Client: The target is a DUF2283 domain-containing protein from Bacillota, possibly just one domain of it: MKFRYDPDADALYIRFNESSICETEEISQGVLLDIDEEGKLVGLEILNASKKLGKPPLTVEVELSKAATI

The starting antibody Fv is: VH: QVQLVQSGAEVKKPGSSVKVSCKASGGFEYTDAFHWVRQAPGQGLEWMGIIFVHNGRAYYNQRFKGRVTITADESTSTAYMELSSLRSEDTAVYYCARAHISRAAYHPLDVWGQGTLVTVSS VL: DIVMTQTPLSLSVTPGQPASISCRSSQSLLDSFGFTLLHWYLQKPGQSPQLLIYEASNRASGVPDRFSGSGSGTDFTLKISRVEAEDVGVYYCMQSFQFLLTFGQGTKLEIK

Consultant: Every structure and outcome here is a computed prediction, and none has been confirmed by experiment.

Client: I number each chain sequentially, with H: and L: for the antibody's heavy and light chains and no prefix for the target. What does H:S102V + L:F35Y do in round one?

Consultant: The modelled interface improves, and this becomes the template, the best design so far, on which new mutations are made. In CDR-L1, L:F35 rests against R15, whereas tyrosine, with its added hydroxyl, hydrogen-bonds to it. In CDR-H3, H:V102 gives up serine's hydrogen bond to E45 and only grazes that residue. The new bond may outweigh the lost one, but neither mutation is tested alone.

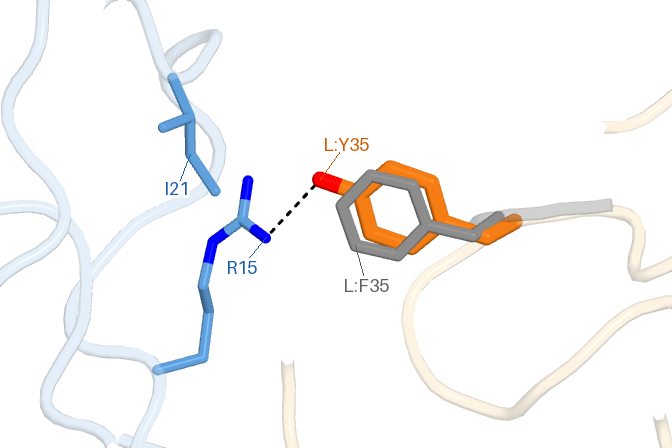
L:F35Y beside R15 and I21, with the old side chain gray, the new one orange and target residues blue. Dashes in these pictures mark polar contacts in a single prediction; the text follows the consensus of the predictions, so the two can differ.

Client: How does L:F33W fare in round two?

Consultant: It ranks worse than the template. L:F33 in CDR-L1 lies against the strand residues K2, R4, Y13 and R15, where a ring can meet both the tyrosine and the long basic side chains. Tryptophan keeps these contacts and adds F3, while H:A104 loses L12. The larger ring may shift the neighbouring fit, though the contacts give no clear cause.

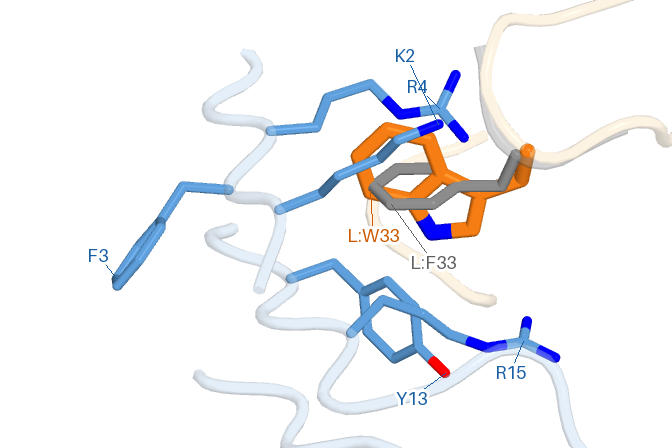
L:F33W with target residues K2, F3, R4, Y13 and R15.

Client: And L:F33I + L:Y35R in round three?

Consultant: That pair is predicted to destabilize the complex. Of the ring's partners, L:I33 retains only Y13. L:R35 loses the hydrogen bond to R15 and brings a positive charge close to R4, and the backbone bond from L:S32 to K2 also goes. Poorer coverage and repulsion from this basic patch are both plausible costs.

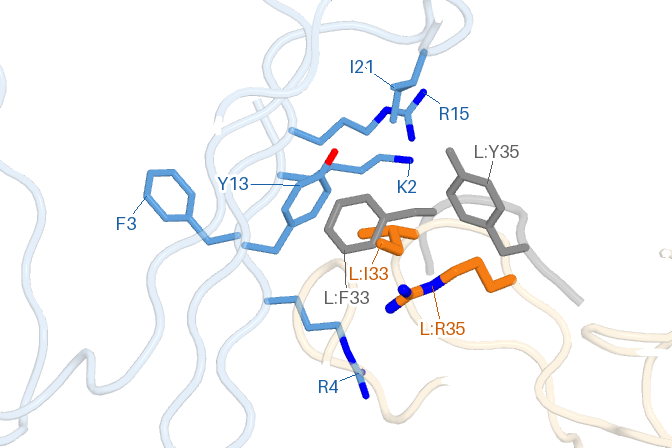
L:F33I + L:Y35R with target residues including K2, R4, Y13 and R15.

Client: Round four is H:A104M + L:Y35F. What happens?

Consultant: The modelled interface deteriorates. H:A104 in CDR-H3 sits against A11 and L12, and methionine extends to R4, Y5, D6 and Y13 as well. However, neighbouring H:R103 loses its backbone hydrogen bond to R4, and L:F35 touches R15 without bonding to it. The extra contact apparently fails to repay those bonds.

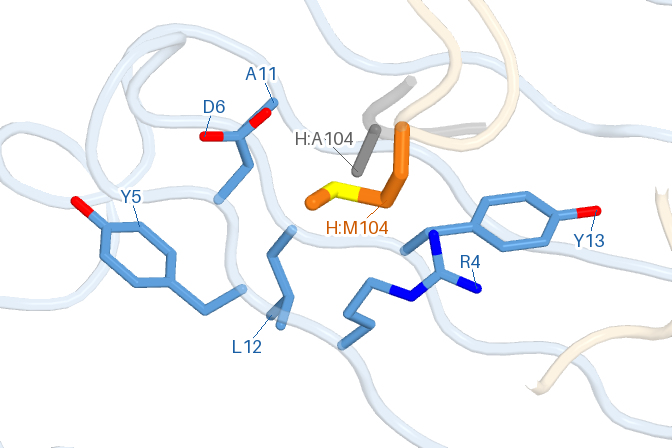
H:A104M among target residues R4, Y5, D6, A11, L12 and Y13.

Client: What about H:R103K + L:F33Y in round five?

Consultant: This variant ranks worse. In the template, H:R103 leans on Y13 and bonds through its backbone to R4 and E45, while L:F33 also covers R4 and Y13. Both mutations are chemically conservative, but the predicted placement is too uncertain to describe new contacts or assign a cause.

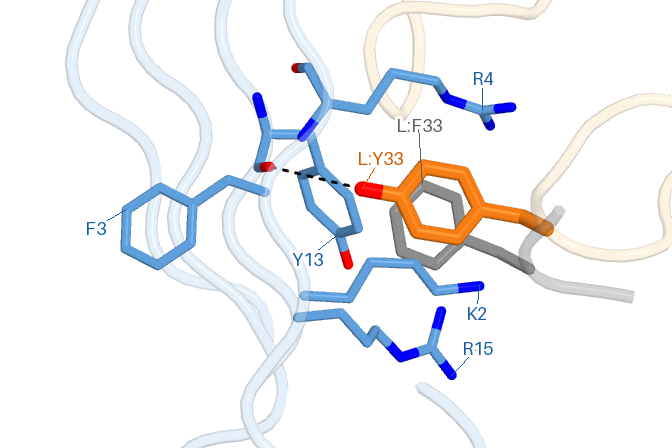
L:F33Y shown with target residues K2, F3, R4, Y13 and R15.

Client: Round six brings H:Y59K + H:H107G. How does it compare?

Consultant: It ranks far better and becomes the template. H:Y59 in CDR-H2 touches D8 in a target loop; lysine keeps that contact and adds a salt bridge. Nearby, H:N55 gains a hydrogen bond to the D8 backbone and H:R57 settles against D8, although L:F99 loses it. Charge pairing is an attractive explanation. Still, H:H107G could help by altering the shape of CDR-H3, even though neither histidine nor glycine steadily contacts the target there.

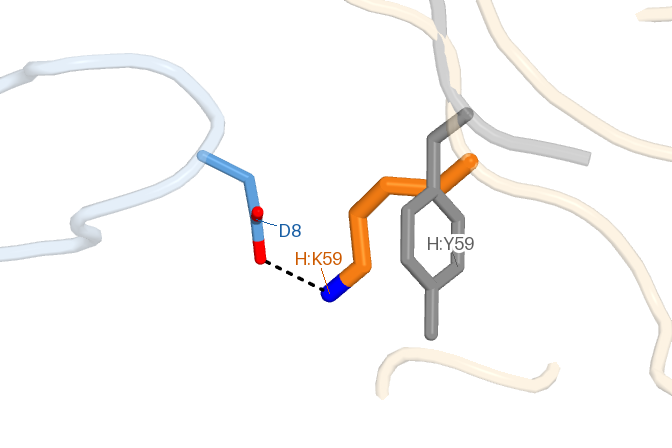
H:Y59K next to target residue D8.

Client: What does L:F33P do in round seven?

Consultant: The modelled interface deteriorates sharply. Proline abandons K2, R4, Y13 and R15 and meets E18 instead. Over in CDR-H2, H:N55 and H:R57 lose their contacts with D8. This lone mutation shows how sensitive the position is, probably through both loss of the aromatic ring and proline's constraint on the loop backbone.

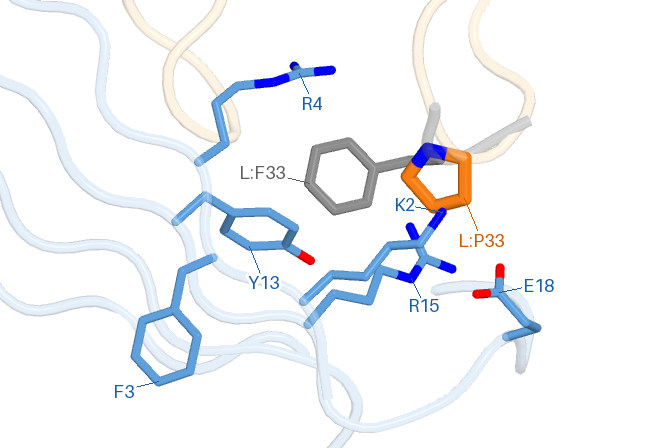
L:F33P with target residues including K2, R4, Y13, R15 and E18.

Client: Where does H:R57K + L:D31G land in round eight?

Consultant: It ranks about level, so the template stays. H:R57 touches D8 and L:D31 forms a salt bridge with R4, while neither replacement holds a steady contact. Backbone bonds rearrange: H:A104 replaces H:R103 in bonding to R4, H:H54 gains N48, and H:N55 loses D8. Either the old side chains contribute little or other changes offset their loss.

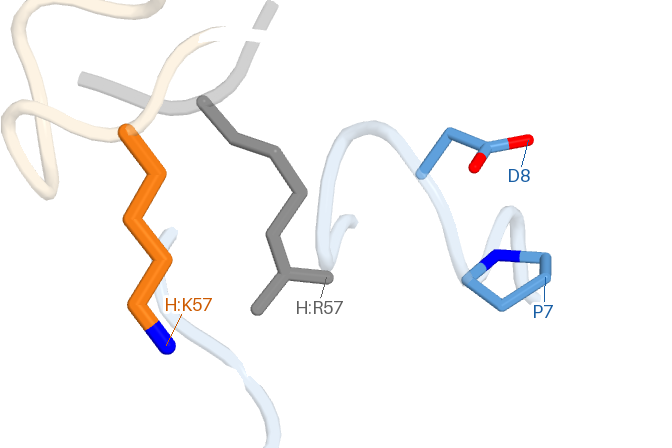
H:R57K near target residues P7 and D8.

Client: And round nine, H:Y30L + H:A104W?

Consultant: It is predicted to destabilize the complex greatly. H:Y30 in CDR-H1 spans Q29, G30 and L47, but leucine reaches only Q29. H:A104 fits against R4 and A11, whereas tryptophan merely brushes R4, and H:Y106 loses D6. This suggests too little coverage at one site and too much bulk at the other.

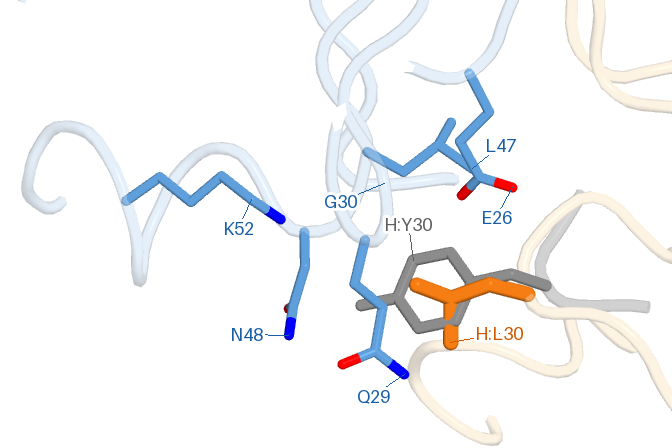
H:Y30L with target residues including Q29, G30, L47 and N48.

Client: Round ten tries H:Y30F + H:R103I. What is the result?

Consultant: The design ranks far worse. H:F30 keeps tyrosine's contacts and adds N48. H:I103 still meets Y13 and bonds to E45, and now lies against I21 and E45, but the backbone bond to R4 is gone. H:A104 also loses A11, and H:Y106 loses D6. A beta-branched residue may distort CDR-H3, though a cost from the missing tyrosine hydroxyl cannot be excluded.

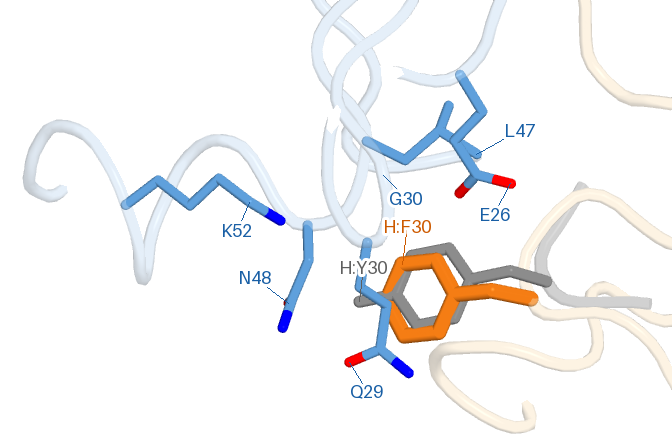
H:Y30F beside target residues including Q29, G30, L47 and N48.

Client: How about H:R103E + L:F33L in round eleven?

Consultant: There is a large deterioration in the modelled interface. H:E103 preserves arginine's backbone bonds and Y13 contact and even forms a salt bridge with R15, but it lies near the acidic D34. L:L33 keeps R4, Y13 and R15 while losing K2, and H:N55 and H:R57 let go of D8. Charge repulsion and the missing ring could each outweigh the new bridge.

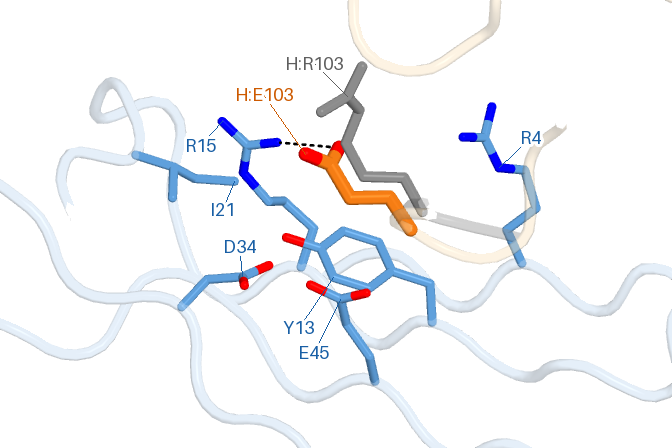
H:R103E among target residues R4, Y13, R15, I21, D34 and E45.

Client: What comes of H:R103G + H:A104M in round twelve?

Consultant: Together they are predicted to destabilize the complex severely. H:G103 keeps the backbone bond to E45 but loses R4 and Y13. H:M104 touches R4 without alanine's A11 contact, and H:Y106 parts from D6. A more flexible loop carrying a larger side chain may seat poorly on these strands.

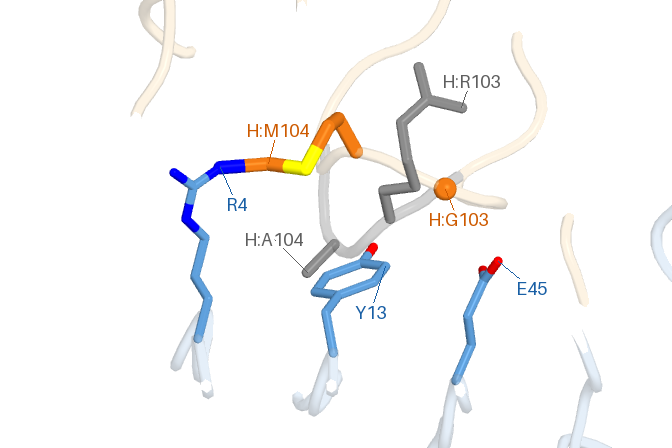
H:R103G + H:A104M near R4, Y13 and E45, with the old binder laid onto the new pose.

Client: Round thirteen is H:H100K + H:A104M. How does that do?

Consultant: It ranks far below the template. Neither H:H100 nor its lysine replacement steadily touches the target. H:M104 loses A11 and only skims R4, and the contacts of H:Y106 with D6 and of H:N55 and H:R57 with D8 disappear. New hydrogen bonds from H:Y30 to N48 and K52 do not rescue it. Methionine's size is a suspect, but H:K100 could disturb the loop indirectly.

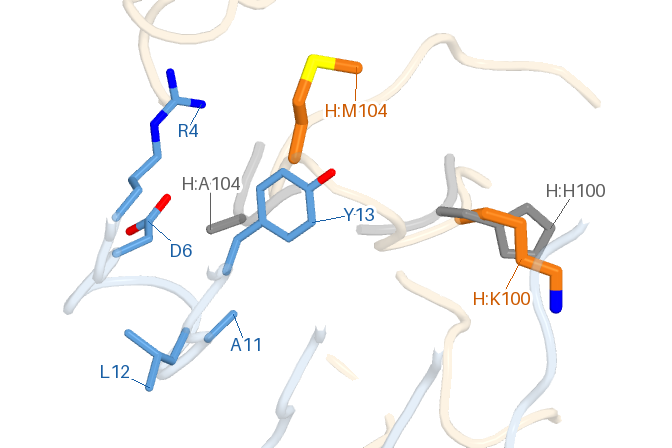
H:H100K + H:A104M with target residues R4, D6, A11, L12 and Y13.

Client: What does H:R57F give in round fourteen?

Consultant: It is predicted to stabilize the complex and is carried into the template. Phenylalanine lies against D8 as arginine does, so a positive charge seems unnecessary here, perhaps because H:K59 already supplies one. In CDR-H3, H:I101 gains A9 and H:A104 gains L12 and Y13, while H:Y106 loses D6. The benefit belongs to this mutation, though it may act through a small reseating of the antibody.

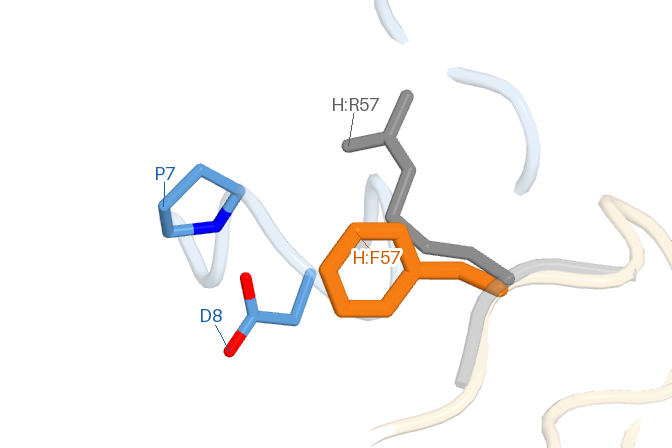
H:R57F beside target residues P7 and D8.

Client: And H:F52Y + H:F57N in round fifteen?

Consultant: The modelled interface deteriorates. In CDR-H2, H:Y52 touches D8 and A9 just as phenylalanine does, while H:N57 trades the ring's contact with D8 for a hydrogen bond to its backbone. The contacts do not settle why this is worse; burying more polar groups may cost more than the bond returns.

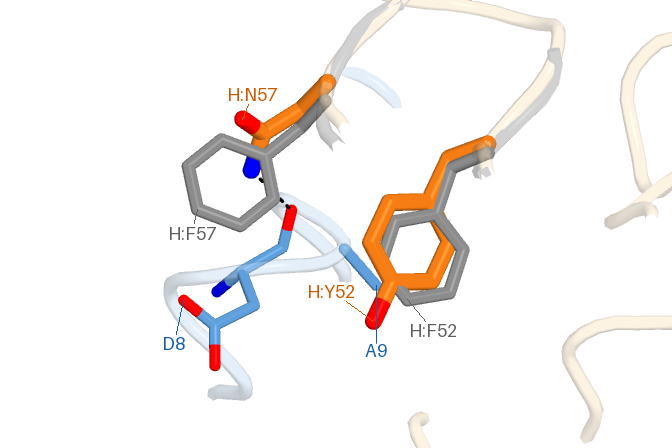
H:F52Y + H:F57N with target residues D8 and A9.

Client: Round sixteen pairs H:Y30T + H:V102Y. What happens?

Consultant: The pair ranks worse. In this template H:Y30 covers Q29, G30, L47 and N48 and hydrogen-bonds to N48, whereas threonine makes only glancing contacts. H:Y102 reaches L32, where valine just grazes E45, but H:I101 loses A9 and H:A104 loses L12 and Y13. Threonine seems too short, and the new tyrosine may displace its neighbours.

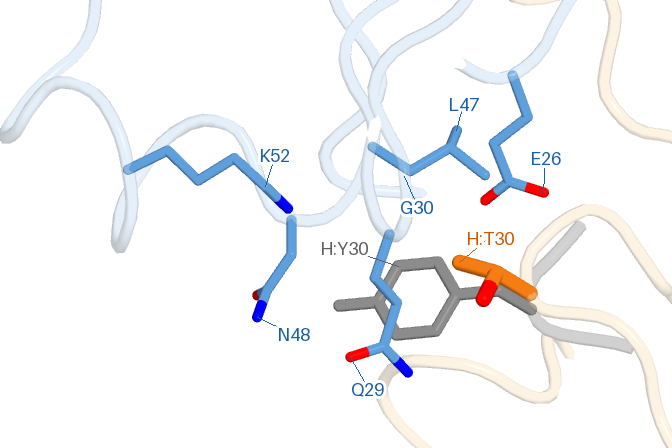
H:Y30T near target residues E26, Q29, G30, L47, N48 and K52.

Client: How does H:I101V + H:A104M fare in round seventeen?

Consultant: It is predicted to destabilize the complex strongly. The shorter H:V101 keeps L47 but loses A9. H:M104 adds Y5 and D6 while losing L12, and the backbone bond from H:R103 to R4 breaks. As in round four, methionine's wider reach may come at the expense of the loop's fit, though valine could share the blame.

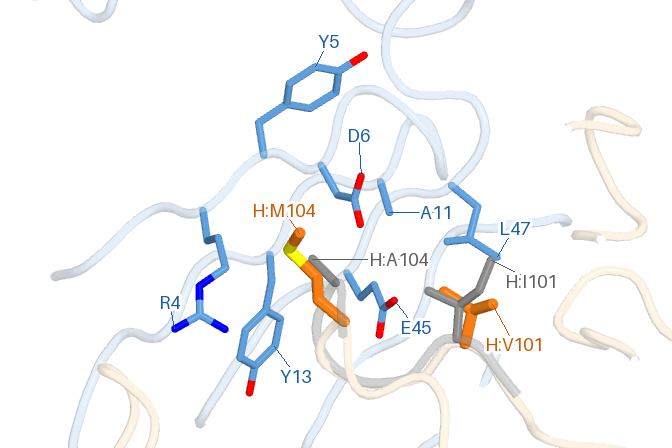
H:I101V + H:A104M with target residues including R4, D6, A11, Y13 and L47.

Client: Which design is best overall?

Consultant: The template from round fourteen, carrying H:R57F + H:Y59K + H:S102V + H:H107G + L:F35Y. It ranks far better than the start, and its interface is predicted with moderate confidence. Its sequence is: VH: QVQLVQSGAEVKKPGSSVKVSCKASGGFEYTDAFHWVRQAPGQGLEWMGIIFVHNGFAKYNQRFKGRVTITADESTSTAYMELSSLRSEDTAVYYCARAHIVRAAYGPLDVWGQGTLVTVSS VL: DIVMTQTPLSLSVTPGQPASISCRSSQSLLDSFGYTLLHWYLQKPGQSPQLLIYEASNRASGVPDRFSGSGSGTDFTLKISRVEAEDVGVYYCMQSFQFLLTFGQGTKLEIK

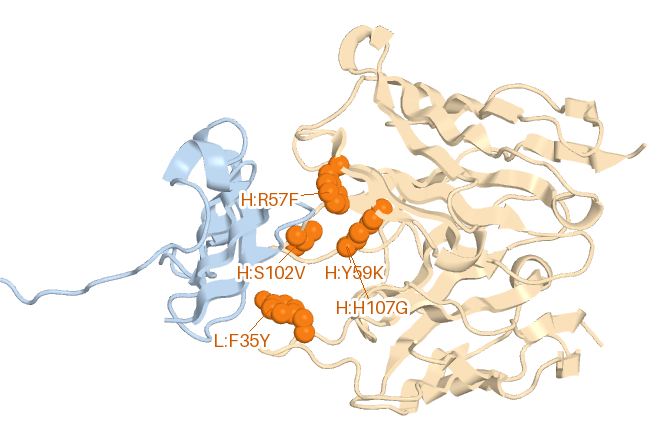
The whole final complex, with the target pale blue, the binder pale orange and side chains that differ from the start as orange spheres.

Client: So what does this target want from a binder?

Consultant: Around the D8 and A9 loop, the predictions favor a positive partner at H:K59, with nonpolar rings at H:F52 and H:F57. On the strand surface of K2, R4, Y13 and R15, they favor phenylalanine at L:F33 and a hydrogen-bonding ring at L:Y35. Near Q29, G30, L47 and N48, they favor keeping the broad tyrosine at H:Y30. In CDR-H3, they favor hydrophobic H:I101 against A9 and L47, H:R103 against Y13 with its backbone bonds intact, and a small residue at H:A104.

They argue against enlarging H:A104, replacing H:R103 or L:F33, shortening H:Y30, or placing like charges near R4 or D34. Only H:R57F, L:F33W and L:F33P are tested alone, so the other preferences are inferred from paired mutations. Across the series, touching more of the target does not by itself improve the modelled interface, especially when existing bonds are lost along the way.